# Substitutions in a minibinder against a Bacteriovorax peptidase M15B domain-containing protein

The target was a peptidase M15B domain-containing protein from an unclassified Bacteriovorax.

Target sequence: MTLNELTGRTTDHLIFEENTNRYFHKDIYQDYLRLKSEALQQGIELYVLSSFRSFENQLTIWNKKARGERTLLDDDGNALRYADMSPNEVLFSILRWSALPGASRHHWGTDIDFVDKKTWPEGYDVQLIPSEFNEGGHFSKFRNWFDHSIDNNNGFGFFRPYQRDLQGVAPEMWHLSHKDISAKLLSAYSMDLFRAHLQALDPSQIELHSEIVNNQEEIYNRFVINIS

Starting binder: SLNLTPAELAAAQNFAEFLEENGAGALKQDEAYKRMKEQLADDPASAKKVSKLSYLFVGYSGDDPDNSGAVELLMETLRRQ

Backbone model:
């Protein structure tokens, strides 16, 4: 996998699913179809909210958050006041909930945010927050089914990279990843590759560039490779 | 340049305008894709091309659930064509 493929700057590693208008990594597509079929046998209609995310789309999200144009969240998911925050506080509040552009697992096409279409209430705007997947939440059946599948069926080849709070990216019960292919891609995402990616960034195009560079080892260790 | 025919450009513009007017959540994006494919129904290759292009800009993200930035990027890109 090239730097461009690992950082979401190309679609050369992907297949486009026409009926859903979603991209997936070429080597996970059949296992993804199998996962959907297994869920459906248990009455769960897996719906792909997000799969591949381009570098440019992630960069747009990053810059809006870094400028205070989106509400930033503390470790508990409560709104922060942007005007009271130092640049480093802004940096790490974003990283708790969002990937640095070029360092998102979604760039690989192996990682998918799922909900259950059968339990999605009409007119409800999905937020992708823990309460939606906890007991009493709209997607608790999906969460419980996949928890059981991890224990009994090896997750059908999928796992949660953000299953537990390891002081990196916050737990995401909606986020499933292809185990074997994503492990190969994570192994290719070395600290040297991460440094090369950061060196290629245009400082005028990405907010908090100096803070990113000054904290690059912590960012890599806590938010890029720090998975469950 | 995205190398779009006039029909393809119009379909992409209508896709982006629909999302700007109606919101860009995942189900609204599905509806926008359906409308675009109906507009290009006589040319499936064009419908596929424009669908792939539109997703690169406006793919849903849990990091920004309203997708307003993604729609803005697509609109700006199309305006330059």
């Amino acid at each position: 996998m090239t730097l461009n493929e690992l950082t979401g700057r190309t679609t050369d590693h992907l297949i486009f699913e026409e009926n859903t208008n979603r991209y997936f990594h070429k080597d996970i597509y059949q296992d993804y179809l199998r996962l959907k079929s297994e869920a459906l046998q248990q009455g769960i209609e897996l719906y792909v909210l997000s799969s591949f995310r381009s570098f440019e789309n992630q960069l747009t999200i990053w810059n809006k958050k870094a400028r205070g144009e989106r509400t930033l969240l503390d470790d508990d998911g409560n709104a922060l006041r942007y005007a009271d925050m130092s640049p480093n506080e802004v940096l790490f509040s974003i990283l708790r909930w969002s990937a640095l552009p070029g360092a998102s697992r979604h760039h690989w096409g192996t990682d998918i945010d799922f909900v259950d279409k059968k339990t999605w209430p009409e007119g409800y705007d999905v937020q992708l927050i823990p309460s939606e997947f906890n007991e009493g939440g709209h997607f608790s059946k999906f969460r419980n089914w996949f928890d059981h599948s991890i224990d009994n069926n090896n997750g059908f080849g999928f796992f949660r990279p953000y299953q537990r709070d390891l002081q990196g990216v916050a737990p995401e019960m909606w986020h499933l990843s292809h185990k074997d292919i994503s492990a190969k891609l994570l192994s290719a995402y070395s600290m040297d590759l991460f440094r090369a990616h950061l060196q290629a960034l245009d400082p005028s195009q990405i907010e908090l560039h100096s803070e990113i560079v000054n904290n690059q080892e912590e960012i890599y260790n806590r938010f890029v490779i720090n998975i469950s | 340049s995205l190398n779009l025919t006039p029909a393809e450009l119009a379909a992409a513009q209508n896709f982006a305008e629909f999302l700007e007017e109606n919101g860009a959540g995942a189900l609204k994006q599905d509806e926008a894709y359906k409308r675009m494919k109906e507009q290009l129904a006589d040319d499936p290759a064009s419908a596929k091309k424009v669908s792939k292009l539109s997703y690169l800009f406006v793919g849903y993200s849990g990091d920004d659930p309203d997708n307003s930035g993604a729609v803005e990027l697509l609109m700006e890109t199309l305006r330059r064509q």

All structures and binding outcomes described here were computed, and none was measured experimentally.

## 1. D30L+K52R+Y60F

Under D30L+K52R+Y60F, predicted affinity for the target went down relative to the starting design, which remained the current lead. In binder helix 2, D30 had formed a salt bridge with target R22 and a hydrogen bond with target Y47; leucine kept only nonpolar contact with Y47. In helix 3, R52 added a hydrogen bond to target Y23, while loop residue F60 stayed against target L49 and also reached L128. The lost polar bonds may have outweighed these gains.

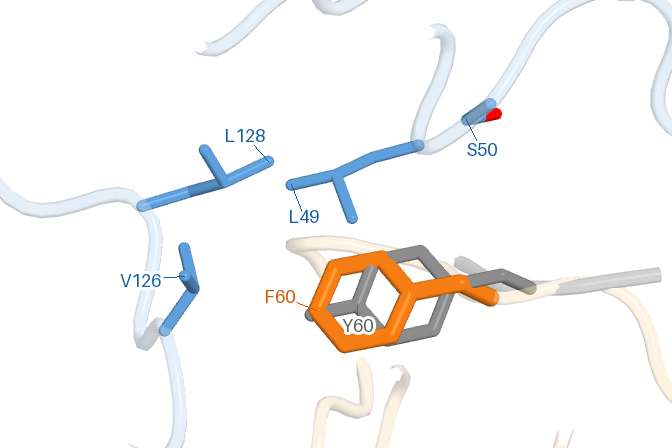
Y60F near target L49, S50, V126 and L128, with the old side chain gray, the new one orange and target residues blue. Only one of the repeated predictions is pictured each time, with dashes for its possible hydrogen bonds; only those that persist from model to model count as bonds in the text.

## 2. D30W+S68D+E72Q

As a result of D30W+S68D+E72Q, predicted affinity decreased. Tryptophan gave up the polar bonds of D30 and only grazed target Y47. In binder helix 4, D68 replaced a hydrogen bond to target R70 with salt bridges to both K64 and R70, but Q72 lost the bridge that glutamate had made to K64. The added acid complemented this basic patch, yet apparently did not offset the losses.

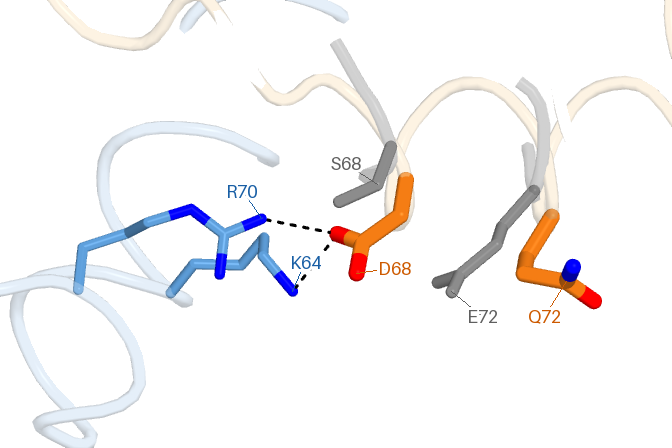
S68D and E72Q beside target K64 and R70.

## 3. D30V+Y60W+S61F

For D30V+Y60W+S61F, modelled binding worsened sharply. Valine, too, lacked the polar bonds of D30. In the binder loop, W60 spread across target L49, V126 and L128 but lost the backbone hydrogen bond to S50. F61 lay against target R53, N57 and I61, without the hydrogen bond serine had made to R53. Broader nonpolar contact seemed a poor exchange for these directional bonds.

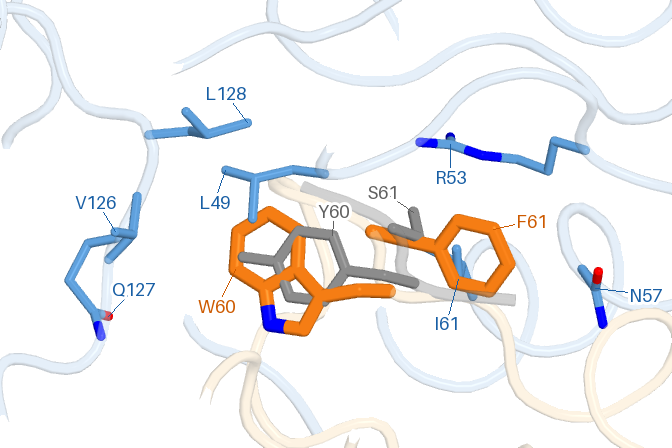
Y60W and S61F among target L49, R53, N57, I61, V126, Q127 and L128.

## 4. L27I+K52W+S61Q

Under L27I+K52W+S61Q, expected affinity fell. Binder I27, in helix 2, preserved leucine's contacts with target Y47 and W120. W52 kept target Y23 but moved from F16 to T11 and F52, and nearby binder K48 lost its salt bridge to target E18. Q61 touched target I61 instead of bonding to R53. The bulky indole may have unsettled the seating of helix 3.

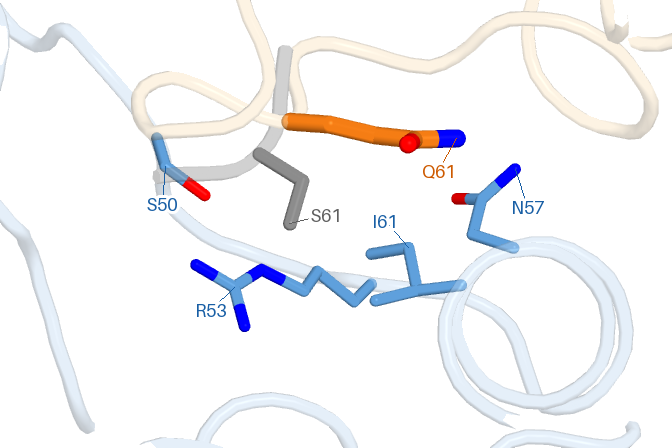
S61Q with target S50, R53, N57 and I61.

## 5. K52F+Y60L+D64R

K52F+Y60L+D64R resulted in lower predicted affinity. Like tryptophan, phenylalanine at binder position 52 left target F16 for T11, and the salt bridge from binder K48 to target E18 again disappeared. L60 retained the contacts of tyrosine. In the same loop, D64R removed a salt bridge to target R70 and contact with I61, leaving arginine only brushing Q127. A positive charge was probably ill suited to this basic region.

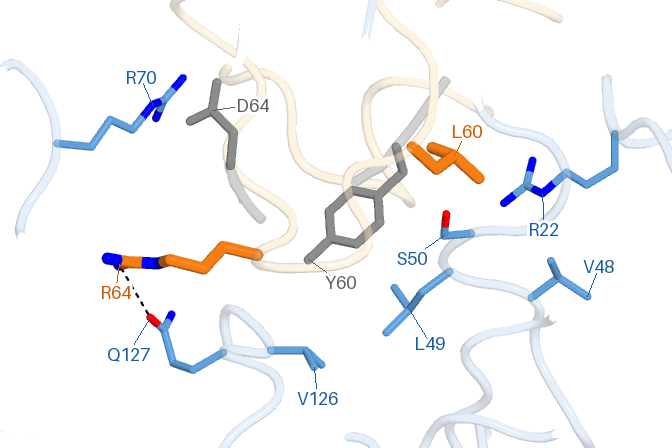
Y60L and D64R with target R22, V48, L49, S50, R70, V126 and Q127.

## 6. D30Q+K37R+F57R

With D30Q+K37R+F57R, computed binding weakened. Neutral Q30 still hydrogen-bonded to target Y47 but had no salt bridge to R22. In binder helix 2, K37R lost hydrogen bonds to target N21 and the backbone of E18. In helix 3, R57 gained a salt bridge to target E56 and a backbone hydrogen bond to N57, which phenylalanine had scarcely reached. The losses along helix 2 plausibly dominated.

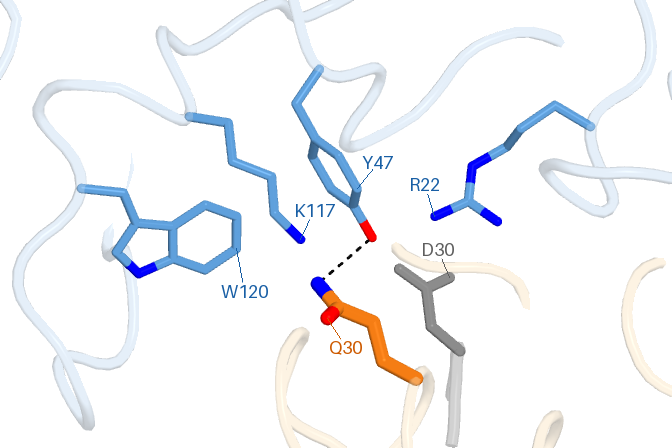
D30Q near target R22, Y47, K117 and W120.

## 7. L27G+S61N+E72Q

Under L27G+S61N+E72Q, predicted affinity for the target declined. Glycine removed the binder side chain that had rested on target Y47 and W120. N61 touched target R53 and I61 without serine's hydrogen bond, and Q72 again lost the bridge to target K64. The acidic binder loop also changed partners, with D63 switching its salt bridge from target R53 to K65. Any of these changes could have contributed.

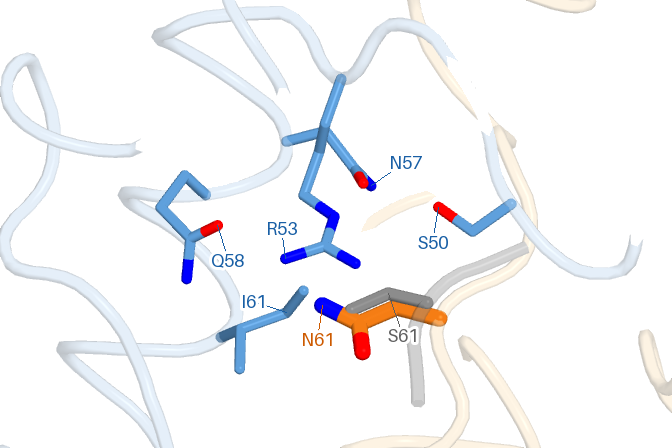
S61N with target S50, R53, N57, Q58 and I61.

## 8. L27E+K52R+L56N

As a result of L27E+K52R+L56N, predicted affinity decreased substantially. Binder E27 formed a salt bridge with target K117 and kept W120, but lost Y47. R52 preserved lysine's contacts with target F16 and Y23. In helix 3, N56 retained the backbone hydrogen bond to target S54 but no longer lay against Y23. Replacing leucines with polar residues beside aromatic rings probably cost hydrophobic burial.

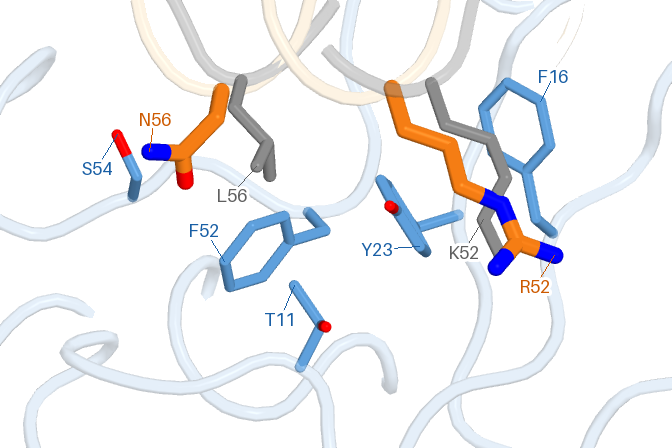
L56N and K52R near target T11, F16, Y23, F52 and S54.

## 9. E17Q+A45E+Y60F

For E17Q+A45E+Y60F, modelled binding improved, and the variant became the current lead. Neither binder position 17, in helix 1, nor position 45, in helix 3, engaged the target consistently before or after. F60 remained against target L49, a nonpolar partner with no need for a hydroxyl, although the backbone hydrogen bond to S50 was absent. These contacts did not explain the gain. Y60F had also appeared in step 1, so its effect could not be separated from that of its companions.

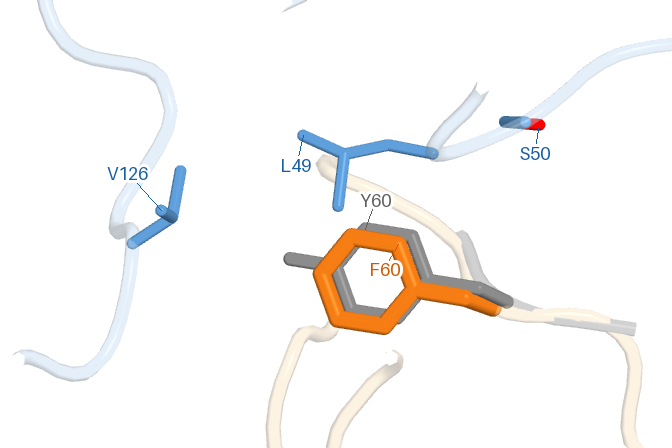
Y60F beside target L49, S50 and V126.

## 10. A26P+L27Q+D64E

Under A26P+L27Q+D64E, expected affinity dropped below that of the new lead. In binder helix 2, P26 touched target Y47, L49 and W120, but lost alanine's backbone hydrogen bond to Y47; proline has no amide hydrogen to donate. Q27 kept only W120. E64 maintained the salt bridge to target R70 but left I61, and neighbouring binder D63 lost its hold on target R53 and I61. Both regions may have fitted less well.

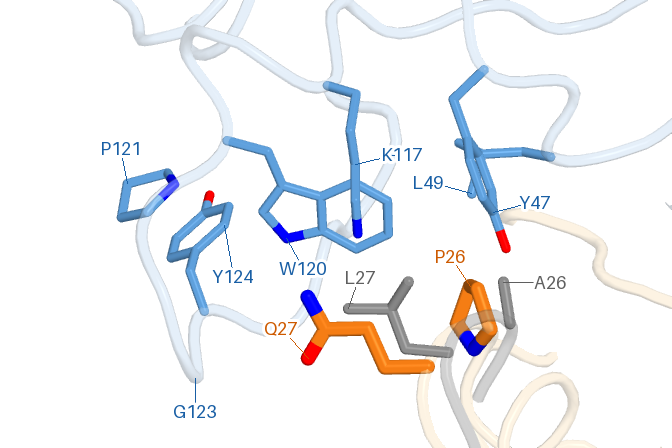
A26P and L27Q with target Y47, L49, K117, W120, P121, G123 and Y124.

## 11. Y33L+Y55F+F57N

Y33L+Y55F+F57N resulted in a large fall in predicted affinity. In helix 2, binder L33 still touched target N21, and in helix 3, binder N57 kept the backbone hydrogen bond to target N57. Binder Y55 had lain against target N21, R22 and Y23, whereas phenylalanine lost Y23. That modest change did not readily account for so large a decline.

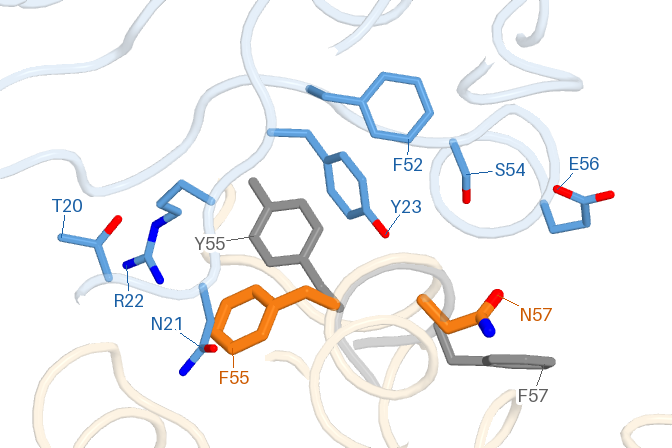
Y55F and F57N near target T20, N21, R22, Y23, F52, S54 and E56.

## 12. Y33F+Y55K+A70K

With Y33F+Y55K+A70K, computed binding worsened markedly, and the binder shifted on the target. F33 kept its contact with target N21, and K70, in helix 4, lay against target N57, which alanine had only skimmed. K55 left target N21, R22 and Y23 for F16, while binder K37 lost its hydrogen bonds to target E18 and N21. A lysine beside positively charged target R22 may have encouraged the displacement.

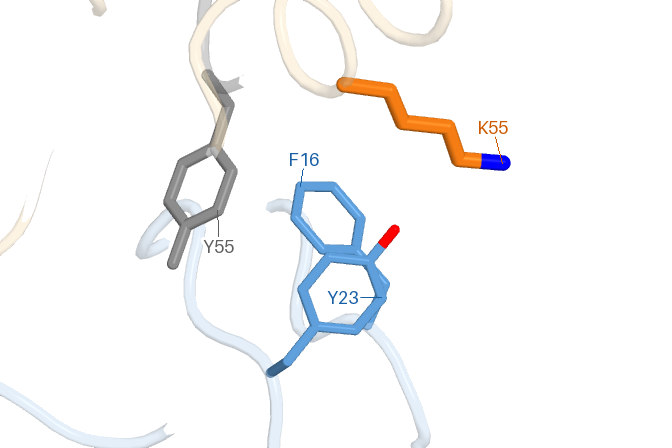
Y55K with target F16 and Y23, the old binder laid onto the new pose.

## 13. Y33Q+Y55K+G69E

Under Y33Q+Y55K+G69E, predicted affinity for the target went down steeply. No reliable binding arrangement emerged, so new contacts could not be assigned. In the current lead, binder Y33 had touched target N21, and G69, in helix 4, had lain at the fringe of target T60, K64 and R70. The recurrence of Y55K supported a poor fit for lysine there, although position 33 had also changed both times.

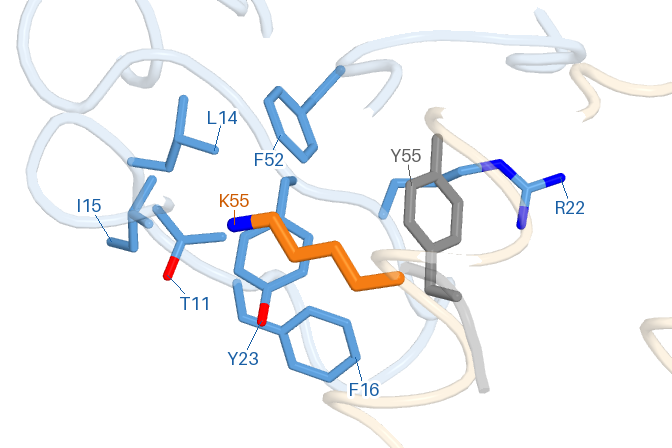
Y55K with target T11, L14, I15, F16, R22, Y23 and F52, the variant laid onto the earlier design's pose.

## 14. M36L+Y55L+L73K

As a result of M36L+Y55L+L73K, predicted affinity increased, and this variant became the current lead. Binder position 36, in helix 2, still made no lasting target contact, and position 73, in helix 4, remained marginal to target E56 and T60. L55 released target N21 but kept R22 and Y23. Elsewhere, binder F57 gained contact with target E56, the G59 backbone bonded to target N57, and S68 bonded to target K64, while binder D30, S51 and D63 shed some packing.

Leucine, unlike phenylalanine or lysine, had preserved contact with Y23, suggesting that this mattered more than an aromatic ring or hydroxyl at position 55. Its contribution was not isolated, however.

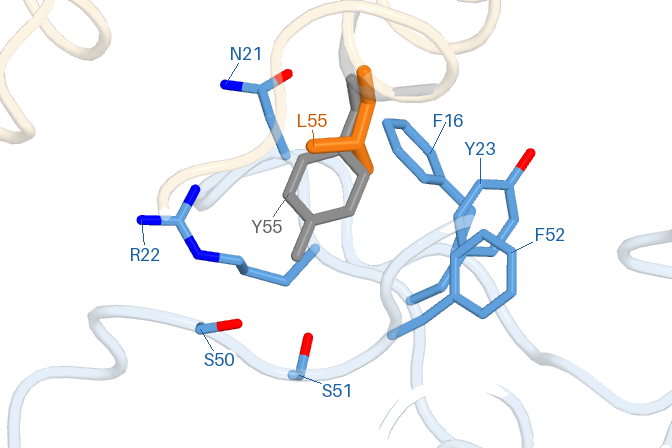
Y55L among target F16, N21, R22, Y23, S50, S51 and F52.

## 15. D30W+K48V+D63W

For D30W+K48V+D63W, modelled binding deteriorated severely, and the binder could not be placed with confidence. In the current lead, binder D30 had hydrogen-bonded to target Y47, K48 had touched F16 and formed a salt bridge with E18, and D63 had hydrogen-bonded to S98. Replacing these charged residues with hydrophobic ones probably removed anchors across the interface.

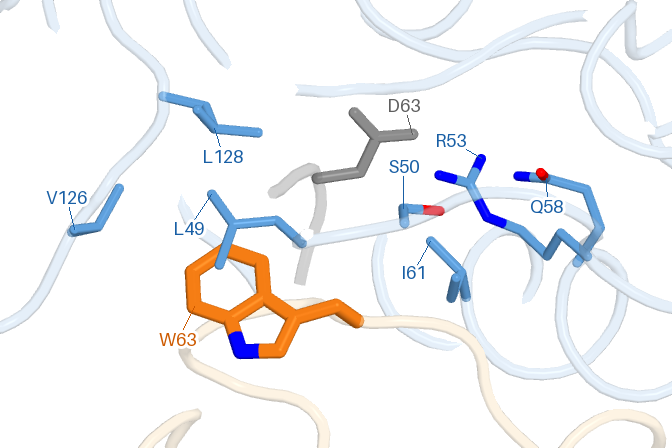
D63W with target L49, S50, R53, Q58, I61, V126 and L128, the variant laid onto the earlier design's pose.

## Final design and target preferences

The best design was that of step 14, carrying E17Q+M36L+A45E+Y55L+Y60F+L73K. It had a confidently modelled interface and was predicted to bind far better than the starting design.

Final binder: SLNLTPAELAAAQNFAQFLEENGAGALKQDEAYKRLKEQLADDPESAKKVSKLSLLFVGFSGDDPDNSGAVEKLMETLRRQ

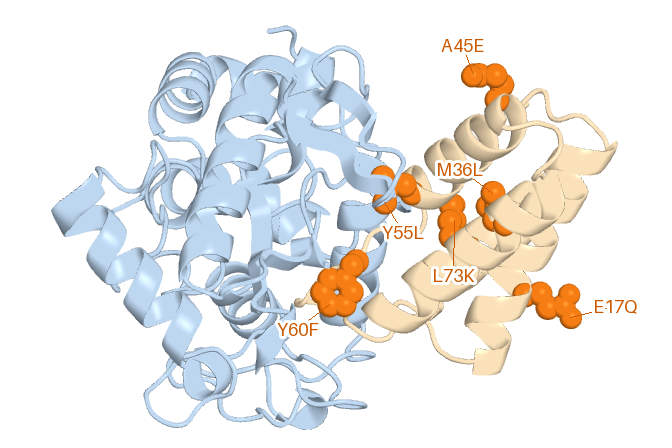
The final complex, with the target pale blue, the binder pale orange and side chains differing from the start as orange spheres.

With the caveat that substitutions were always tested in groups, the predictions favored nonpolar binder side chains at the target's hydrophobic sites: L27 against W120, L55 against R22 and Y23, and F60 against L49 and L128. Around these, they favored binder D30 bonding to target Y47, lysines at 37 and 48 for target E18, and K52 lying along target F16 and Y23. Binder D64, D66 and S68 suited the basic patch of target K64 and R70, and D63 bonded to target S98. The backbone of binder residues 56, 57, 59 and 60 secured target S54, N57 and S50.

The predictions disfavored variants that replaced binder D30, put glycine or polar residues at 27, placed aromatics at 52, or enlarged S61. Designs with lysine at 55, arginine at 64, or hydrophobic residues at 48 and 63 also fared worse.